The starting design was a nanobody directed against a DUF4325 domain-containing protein from Photobacterium galatheae. All structures and binding outcomes described here came from computation, and none was measured.

Target sequence: MICFNEPIEITKKFNGLSTREGGAEARKYLLNCLNTENNIIIDLGNINLSPSFADECIGRLVEAIGLDQFRARVKLVNVSVSSRTLLKLVIYQRAKLTS

Starting design: QVQLVESGGGLVQAGGSLRLSCAASGRTEDIFTMGWFRQAPGKERDIVAAIDILIDLIYYADSVKGRFTISRDNAKNTVYLQMNSLKPEDTAVYYCNAETYRSSEKKIFVSWGQGTQVTVSS

Here is the predicted structure of the unmutated complex.
Amino acid sequence: MICFNEPIEITKKFNGLSTREGGAEARKYLLNCLNTENNIIIDLGNINLSPSFADECIGRLVEAIGLDQFRARVKLVNVSVSSRTLLKLVIYQRAKLTS
Amino acid sequence: QVQLVESGGGLVQAGGSLRLSCAASGRTEDIFTMGWFRQAPGKERDIVAAIDILIDLIYYADSVKGRFTISRDNAKNTVYLQMNSLKPEDTAVYYCNAETYRSSEKKIFVSWGQGTQVTVSS
């Protein structure tokens, strides 16, 4: 698998896209990918993410690896307009907790 | 399919400032990241700064943090690099890049500009 050329299609891999539990499962998968790959691409499918899923999947990922590592290693594609604002919020809120 | 044109380079004395611009044209709707790289003589091309266009997430290399600022305008097709407190070590050809995501091919494609020379004299 060529991770920087093959996006991780979160909306197709996980069923609990509206829950914190679903977000935590997705985050665990992403962390495992980061253990084996230098960079990953996360495809968010242009769907509107719930605050719970966005925070647990992406926000807590930033908390786990830090903002510098997240900026350097994680790319987000197919981010819906409503999810852009939400993701910015959860990313920077969690980054404050780790800085 | 994405064309990038850099401008704003030149000769400046140490401690000075320059502002680089990069204008994107063509198929710009798929761009999700734009950034600046630089290449000094005899060295590899290194990242300087990048911005995720979708969520305005910004990255800076450690060597430029606090001195350089990346930004974009409201049209979202142009990015800038404000370079302050320039040092001779910043001398390089500066390249703009853009990354596009093509869902049909599930691939990221990278486009590069021609580069603009920045020379910092002591």

Residues are numbered sequentially along each chain, without an antibody numbering scheme. The binder's CDR2 lay against the target's helices: Leu57 nestled among target Phe70, Arg71 and Tyr92, Asp56 formed a salt bridge with target Lys88, and Leu54 rested on target Val79 and Arg84. CDR1 and CDR3 covered the neighboring strands and loops. There, binder Phe32 leaned on target Lys75 and Val77, Tyr101 lay over target Val77 and Asn78, and Glu99 and Lys106 paired with target Lys75 and Glu9, respectively.

The first step was L57R in CDR2. Due to this mutation, the predicted interaction was undermined. Leucine had fitted against target Phe70, Tyr92 and Arg71, whereas the arginine variant could not be placed reliably. A positive charge probably suited neither the aromatic rings nor the like-charged Arg71. The starting design remained the working design.

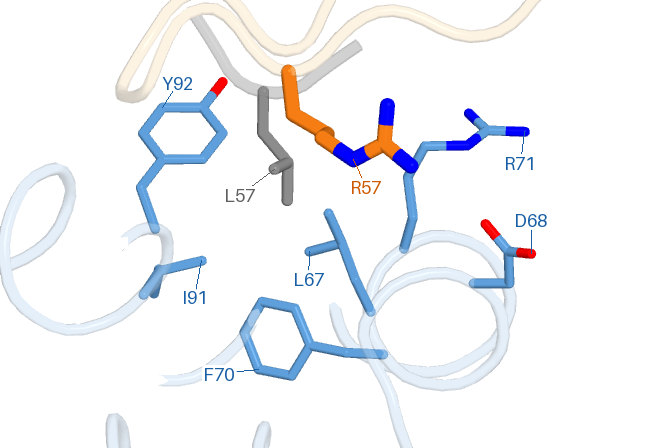
L57R with target Leu67, Asp68, Phe70, Arg71, Ile91 and Tyr92; in close-ups, the old side chain is gray, the new one orange and target residues blue. Only one of the repeated predictions is pictured each time, with dashes for its possible hydrogen bonds; the text goes by what most predictions agree on, which may be fewer bonds.

As for L57P, the binder ended up with about the same predicted binding as before. Proline only grazed target Arg71, but the pose shifted. Binder Ile55 left target Arg84 for Phe70 and Arg71, while Leu54 traded target Val79 for Leu76. Ile55 may thus have made up for the missing leucine. The mutation was not kept.

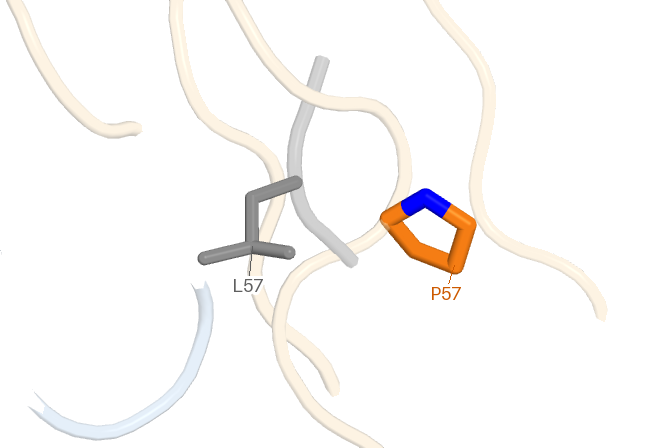
L57P, with the old binder laid onto the new pose and no target residue close enough to be drawn.

Put simply, Y101A in CDR3 was predicted to make the binder stick less tightly. The tyrosine had covered target Pro7, Val77 and Asn78 and hydrogen-bonded to Asp43. Alanine has neither the ring nor the hydroxyl for those jobs, which likely explains why no dependable pose emerged. Tyr101 stayed.

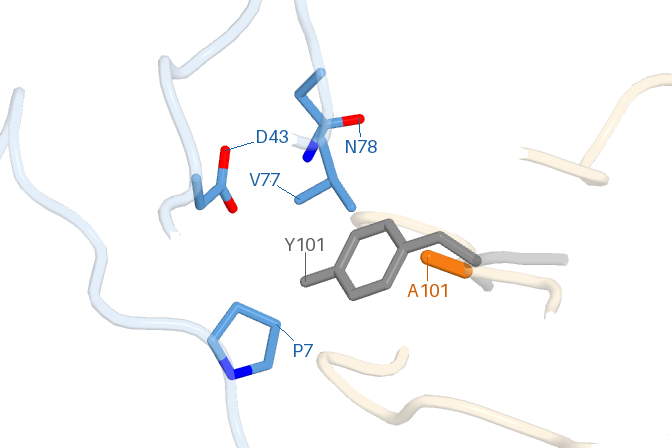
Y101A with target Pro7, Asp43, Val77 and Asn78.

As far as predicted binding went, L54I in CDR2 was detrimental. Leucine had sat against target Val79 and Arg84, and with isoleucine the binder's position became uncertain. The two are equally large and similarly hydrophobic, but isoleucine branches closer to the backbone, so shape was the likely issue. The mutation was dropped.

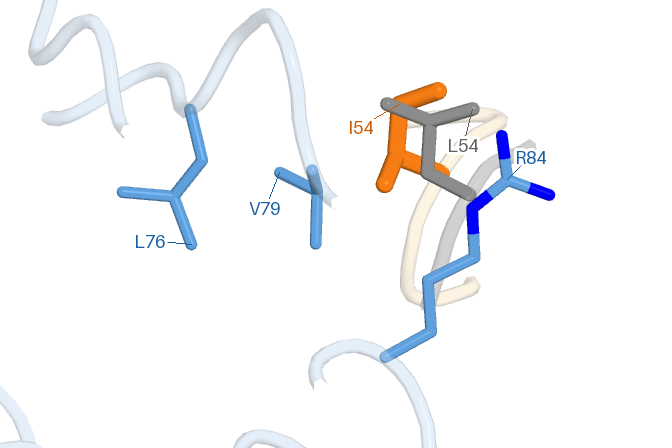
L54I with target Leu76, Val79 and Arg84.

The binder was next changed by S103K in CDR3, and what followed for predicted binding was impairment. Serine had only brushed target Asn78, yet the lysine variant lacked a trustworthy pose. So light a contact explains little, though a long, charged side chain may have been awkward beside this target loop. The working design kept Ser103.

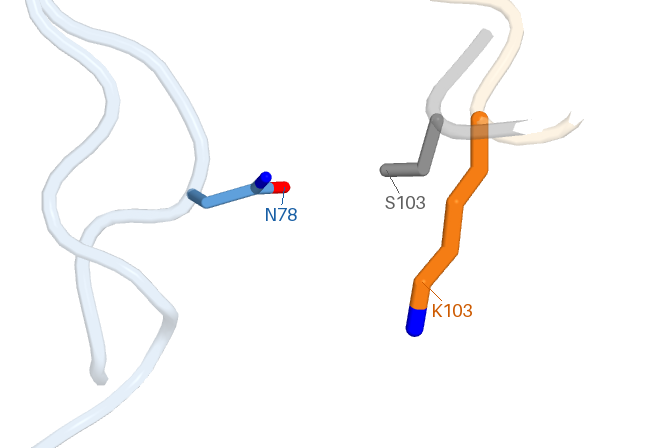
S103K with target Asn78, the variant laid onto the earlier design's pose.

Due to T33E in CDR1 and I58V in CDR2, made together, the modelled interaction was reinforced. Thr33 had had no lasting contact with the target, whereas Glu33 formed a salt bridge with target Lys75. Val58 preserved isoleucine's backbone hydrogen bond to target Arg71. Elsewhere, binder Tyr59 gained contact with target Ala72, and Lys106 came away from target Pro7. The new charge pair was a plausible contributor, but neither mutation was tested alone. Both entered the working design.

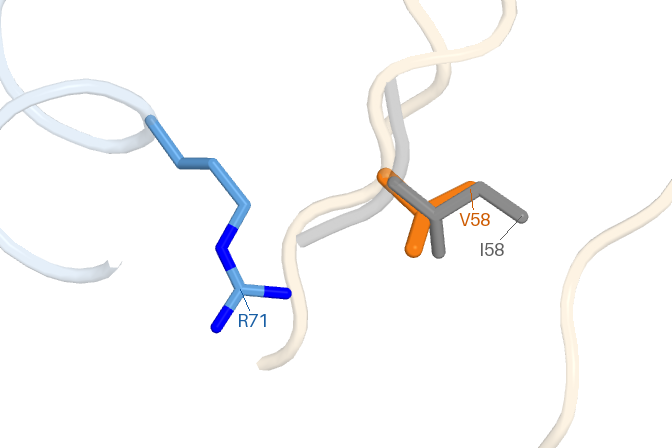
I58V with target Arg71.

As for Y59F in CDR2, the binder was expected to bind about as well as before. Tyrosine had lain against target Arg71 and Ala72, while phenylalanine just skimmed Arg71, and binder Lys106 regained target Pro7. The hydroxyl and the closer packing apparently mattered little. The working design was left unchanged.

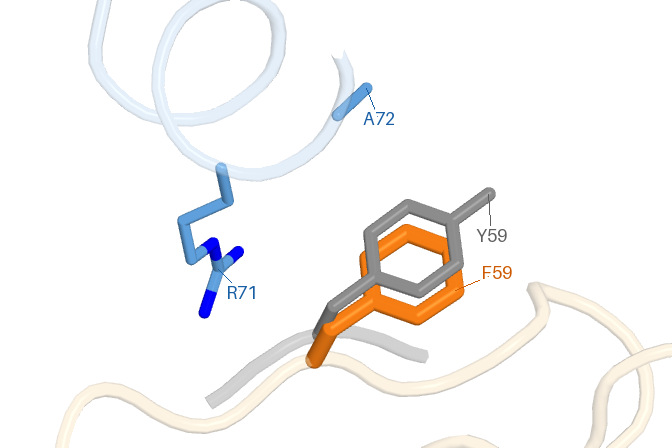
Y59F with target Arg71 and Ala72.

Put simply, L54I, now made in the updated working design, was predicted to make the binder stick far less tightly. Leucine's contacts with target Val79 and Arg84 again gave way to an unresolved pose. The mutations at binder positions 33 and 58 had evidently not made isoleucine acceptable, and leucine was retained.

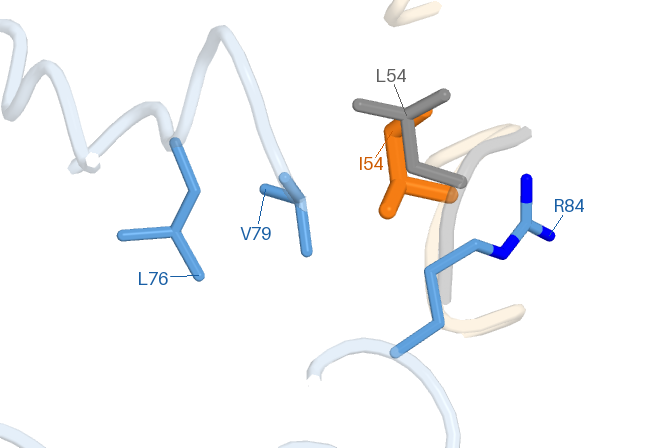
L54I with target Leu76, Val79 and Arg84.

As far as computed binding went, D56M in CDR2 was severely detrimental. In this working design, the aspartate made only glancing contact with target Lys88 and Tyr92, yet the methionine variant could not be positioned with confidence. Those contacts do not account for so large an effect. Losing a negative charge near Lys88, its salt-bridge partner at the start, may have contributed, as may a change in loop shape. Asp56 stayed.

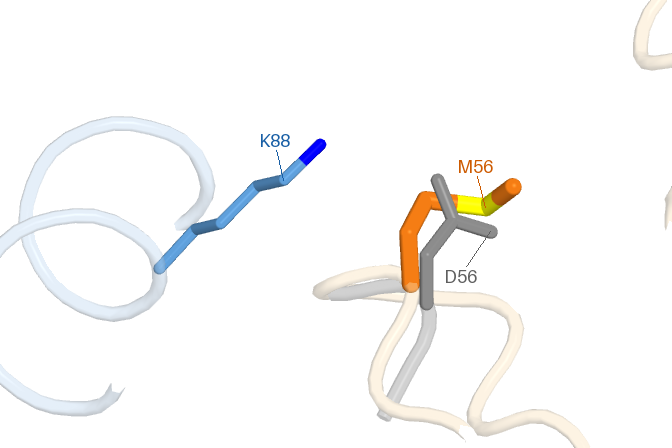
D56M with target Lys88.

The binder was then changed by L57S and S103K together. What followed was a large predicted impairment, with no reliable pose. Leu57 had been seated among target Phe70, Arg71 and Tyr92, and Ser103 by now hydrogen-bonded to target Asn78. A small polar residue at position 57 would probably leave the aromatic patch uncovered, but S103K had already hurt by itself, so the loss could not be apportioned. Neither mutation was kept.

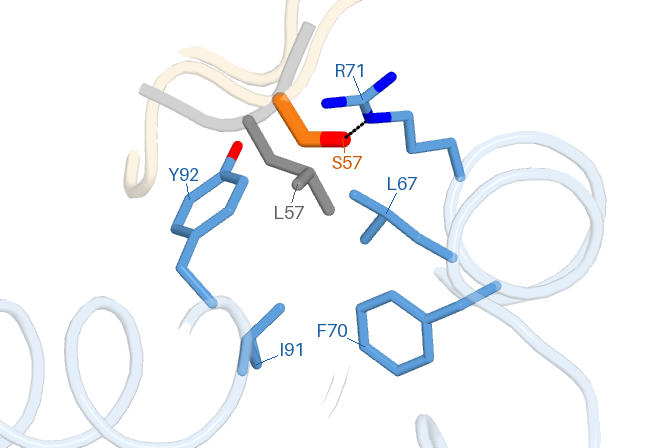
L57S with target Leu67, Phe70, Arg71, Ile91 and Tyr92.

Due to V58P in CDR2, the predicted interaction was reinforced. Valine's backbone had hydrogen-bonded to target Arg71, whereas proline only lightly met Arg71 and Tyr92. The gains appeared at other binder residues: Leu57 took over the backbone bond to Arg71 and reached target Leu67, and Glu33 formed a salt bridge with Arg71. Proline restricts the backbone, so it may have held the loop in a shape that served its neighbors. Pro58 joined the working design.

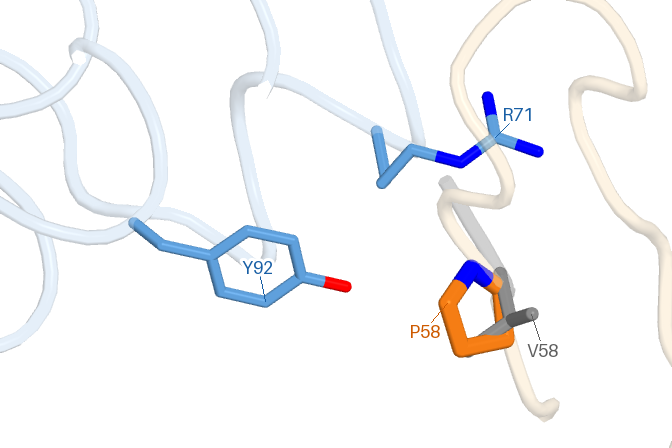
V58P with target Arg71 and Tyr92.

As for L54I combined with K106R in CDR3, the binder ended up with worse predicted binding. Ile54 still lay against target Val79 and Arg84, Arg106 kept lysine's salt bridge with target Glu9, and binder Asp56 gained one with target Lys88. The contacts therefore did not explain the decline. Earlier steps cast suspicion on L54I, but K106R was never isolated. Both were discarded.

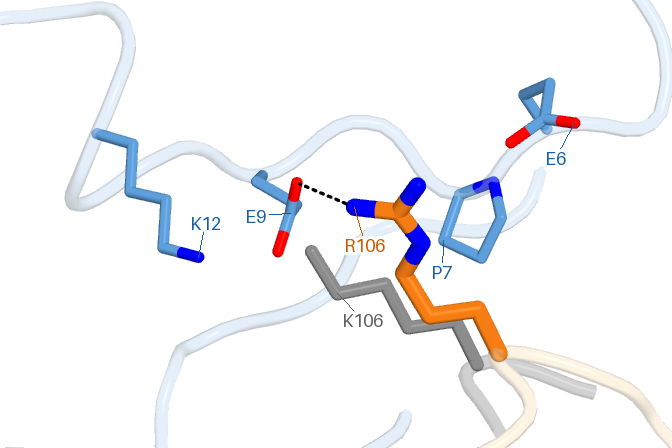
K106R with target Glu6, Pro7, Glu9 and Lys12.

Put simply, L57I together with E99W in CDR3 was predicted to leave the binder sticking about as before. Ile57 kept target Arg71, Ile91 and Tyr92 but exchanged Leu67 and Phe70 for Lys88. Trp99 lay against target Lys75 in place of glutamate's salt bridge. Binder Asp56 paired with target Lys88, while Ser103 lost its bond to target Asn78. Either both mutations were tolerated or their effects cancelled, and neither was carried forward.

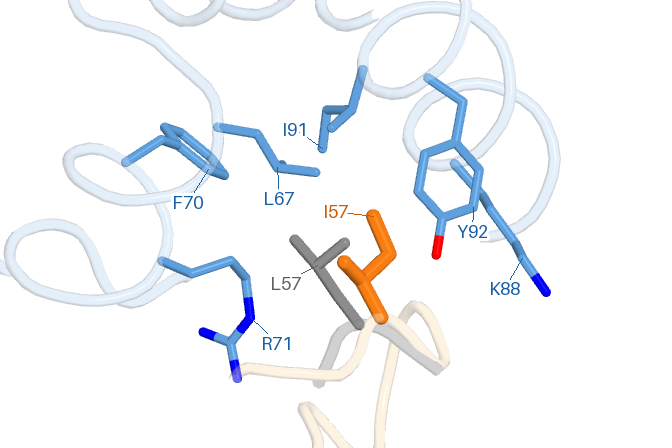
L57I with target Leu67, Phe70, Arg71, Lys88, Ile91 and Tyr92.

As far as modelled binding went, the CDR2 pair I55V and P58I was detrimental. Ile55 had rested on target Arg84, but the shorter valine only skirted Arg84, Leu87 and Lys88. Ile58 reclaimed the backbone bond to target Arg71, and the contacts that had arrived with proline at binder Leu57 and Glu33 vanished. New contacts from binder Asp56 to target Lys88 and from Tyr101 to target Asp43 did not compensate. Looser packing, a freer loop or both could have been responsible. The working design stood.

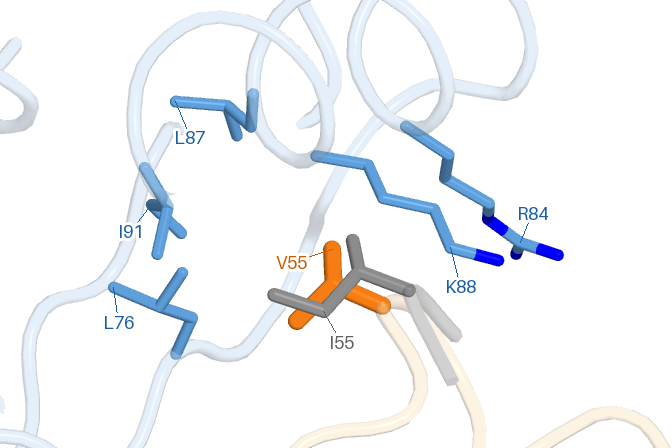
I55V with target Leu76, Arg84, Leu87, Lys88 and Ile91.

The binder was changed by D52Q in CDR2, and what followed for predicted binding was enhancement. Aspartate had scarcely reached target Arg71. Glutamine hydrogen-bonded to the backbone of target Val74 and Leu76 and lay along Lys75. Its longer side chain ends in an amide that can both donate and accept hydrogen bonds, which probably suited this exposed strand edge. Binder Glu33, Leu54 and Ile55 also settled against target Lys75, Val77 and Leu76, respectively. The gain came even though Glu33 lost target Arg71, Ile55 lost Arg84 and Leu57 lost Leu67. Gln52 entered the working design.

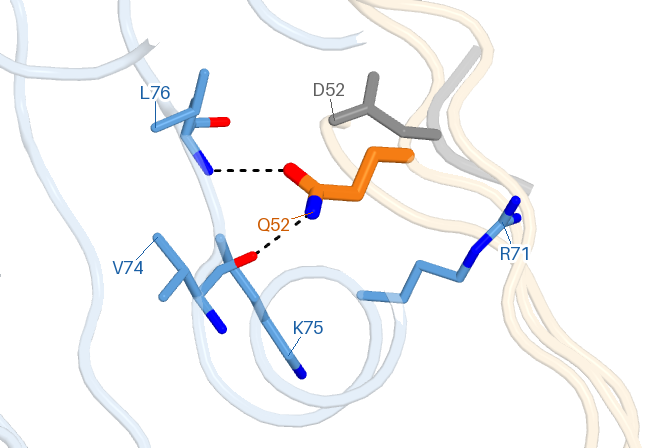
D52Q with target Arg71, Val74, Lys75 and Leu76.

Due to L54I, made with Gln52 in place, the predicted interaction was undermined. Leucine had spanned target Val77, Val79 and Arg84, but isoleucine missed Val77, consistent with a poorer fit in shape. Binder Asp56 also lost its packing against target Lys88, although Tyr101 and Lys106 drew closer to target Asp43 and Glu9. Leu54 was kept.

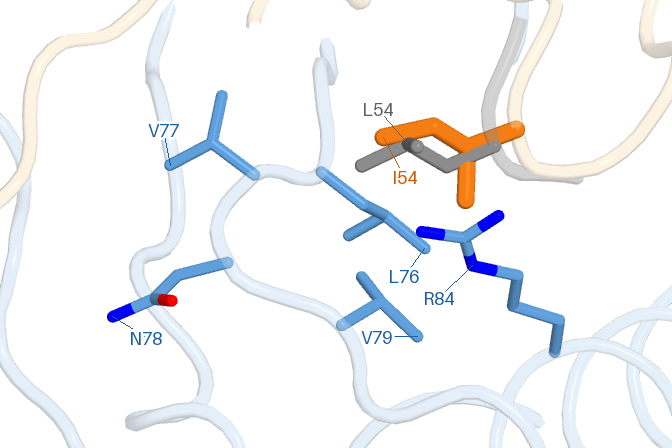
L54I with target Leu76, Val77, Asn78, Val79 and Arg84.

The best design overall carried T33E, D52Q and I58P, the last reached by way of valine. It was predicted to bind far better than the starting design, with a confidently modelled interface in which the backbone bond to target Arg71 came from Pro58.

Final design: QVQLVESGGGLVQAGGSLRLSCAASGRTEDIFEMGWFRQAPGKERDIVAAIQILIDLPYYADSVKGRFTISRDNAKNTVYLQMNSLKPEDTAVYYCNAETYRSSEKKIFVSWGQGTQVTVSS

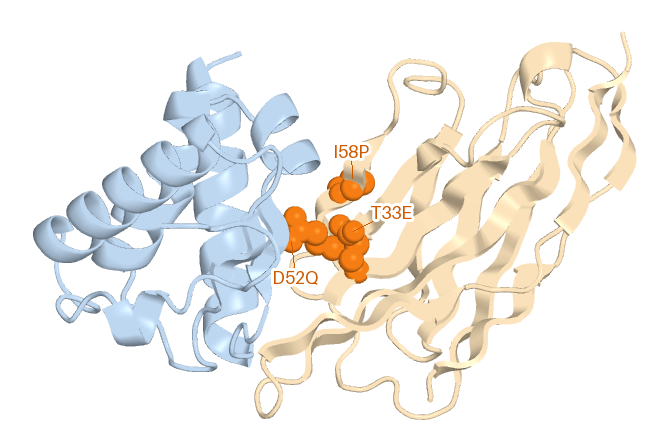
The whole final complex, with the target pale blue, the binder pale orange and the side chains that differ from the start as orange spheres.

Along the target's strand from Val74 to Val77, the predictions favored polar partners flanked by hydrophobic ones. Binder Gln52 bonded to the backbone, Glu33 and Glu99 paired with target Lys75, and Phe32 and Ile55 packed alongside. Position 54 called for leucine's particular shape against target Val77, Val79 and Arg84. Across the helices, the predictions favored a nonpolar residue at binder position 57 for target Phe70, Arg71 and Tyr92, aspartate at 56 near target Lys88, and proline at 58, probably to shape the loop. In CDR3, they favored Tyr101 spanning target Pro7, Asp43, Val77 and Asn78, and serine over lysine at 103.

Binder position 59 accepted either tyrosine or phenylalanine, and position 99 appeared open to change, though it was only varied as part of a pair. The predictions argued against arginine at 57, methionine at 56, alanine at 101, lysine at 103 and, most consistently, the seemingly conservative isoleucine at 54.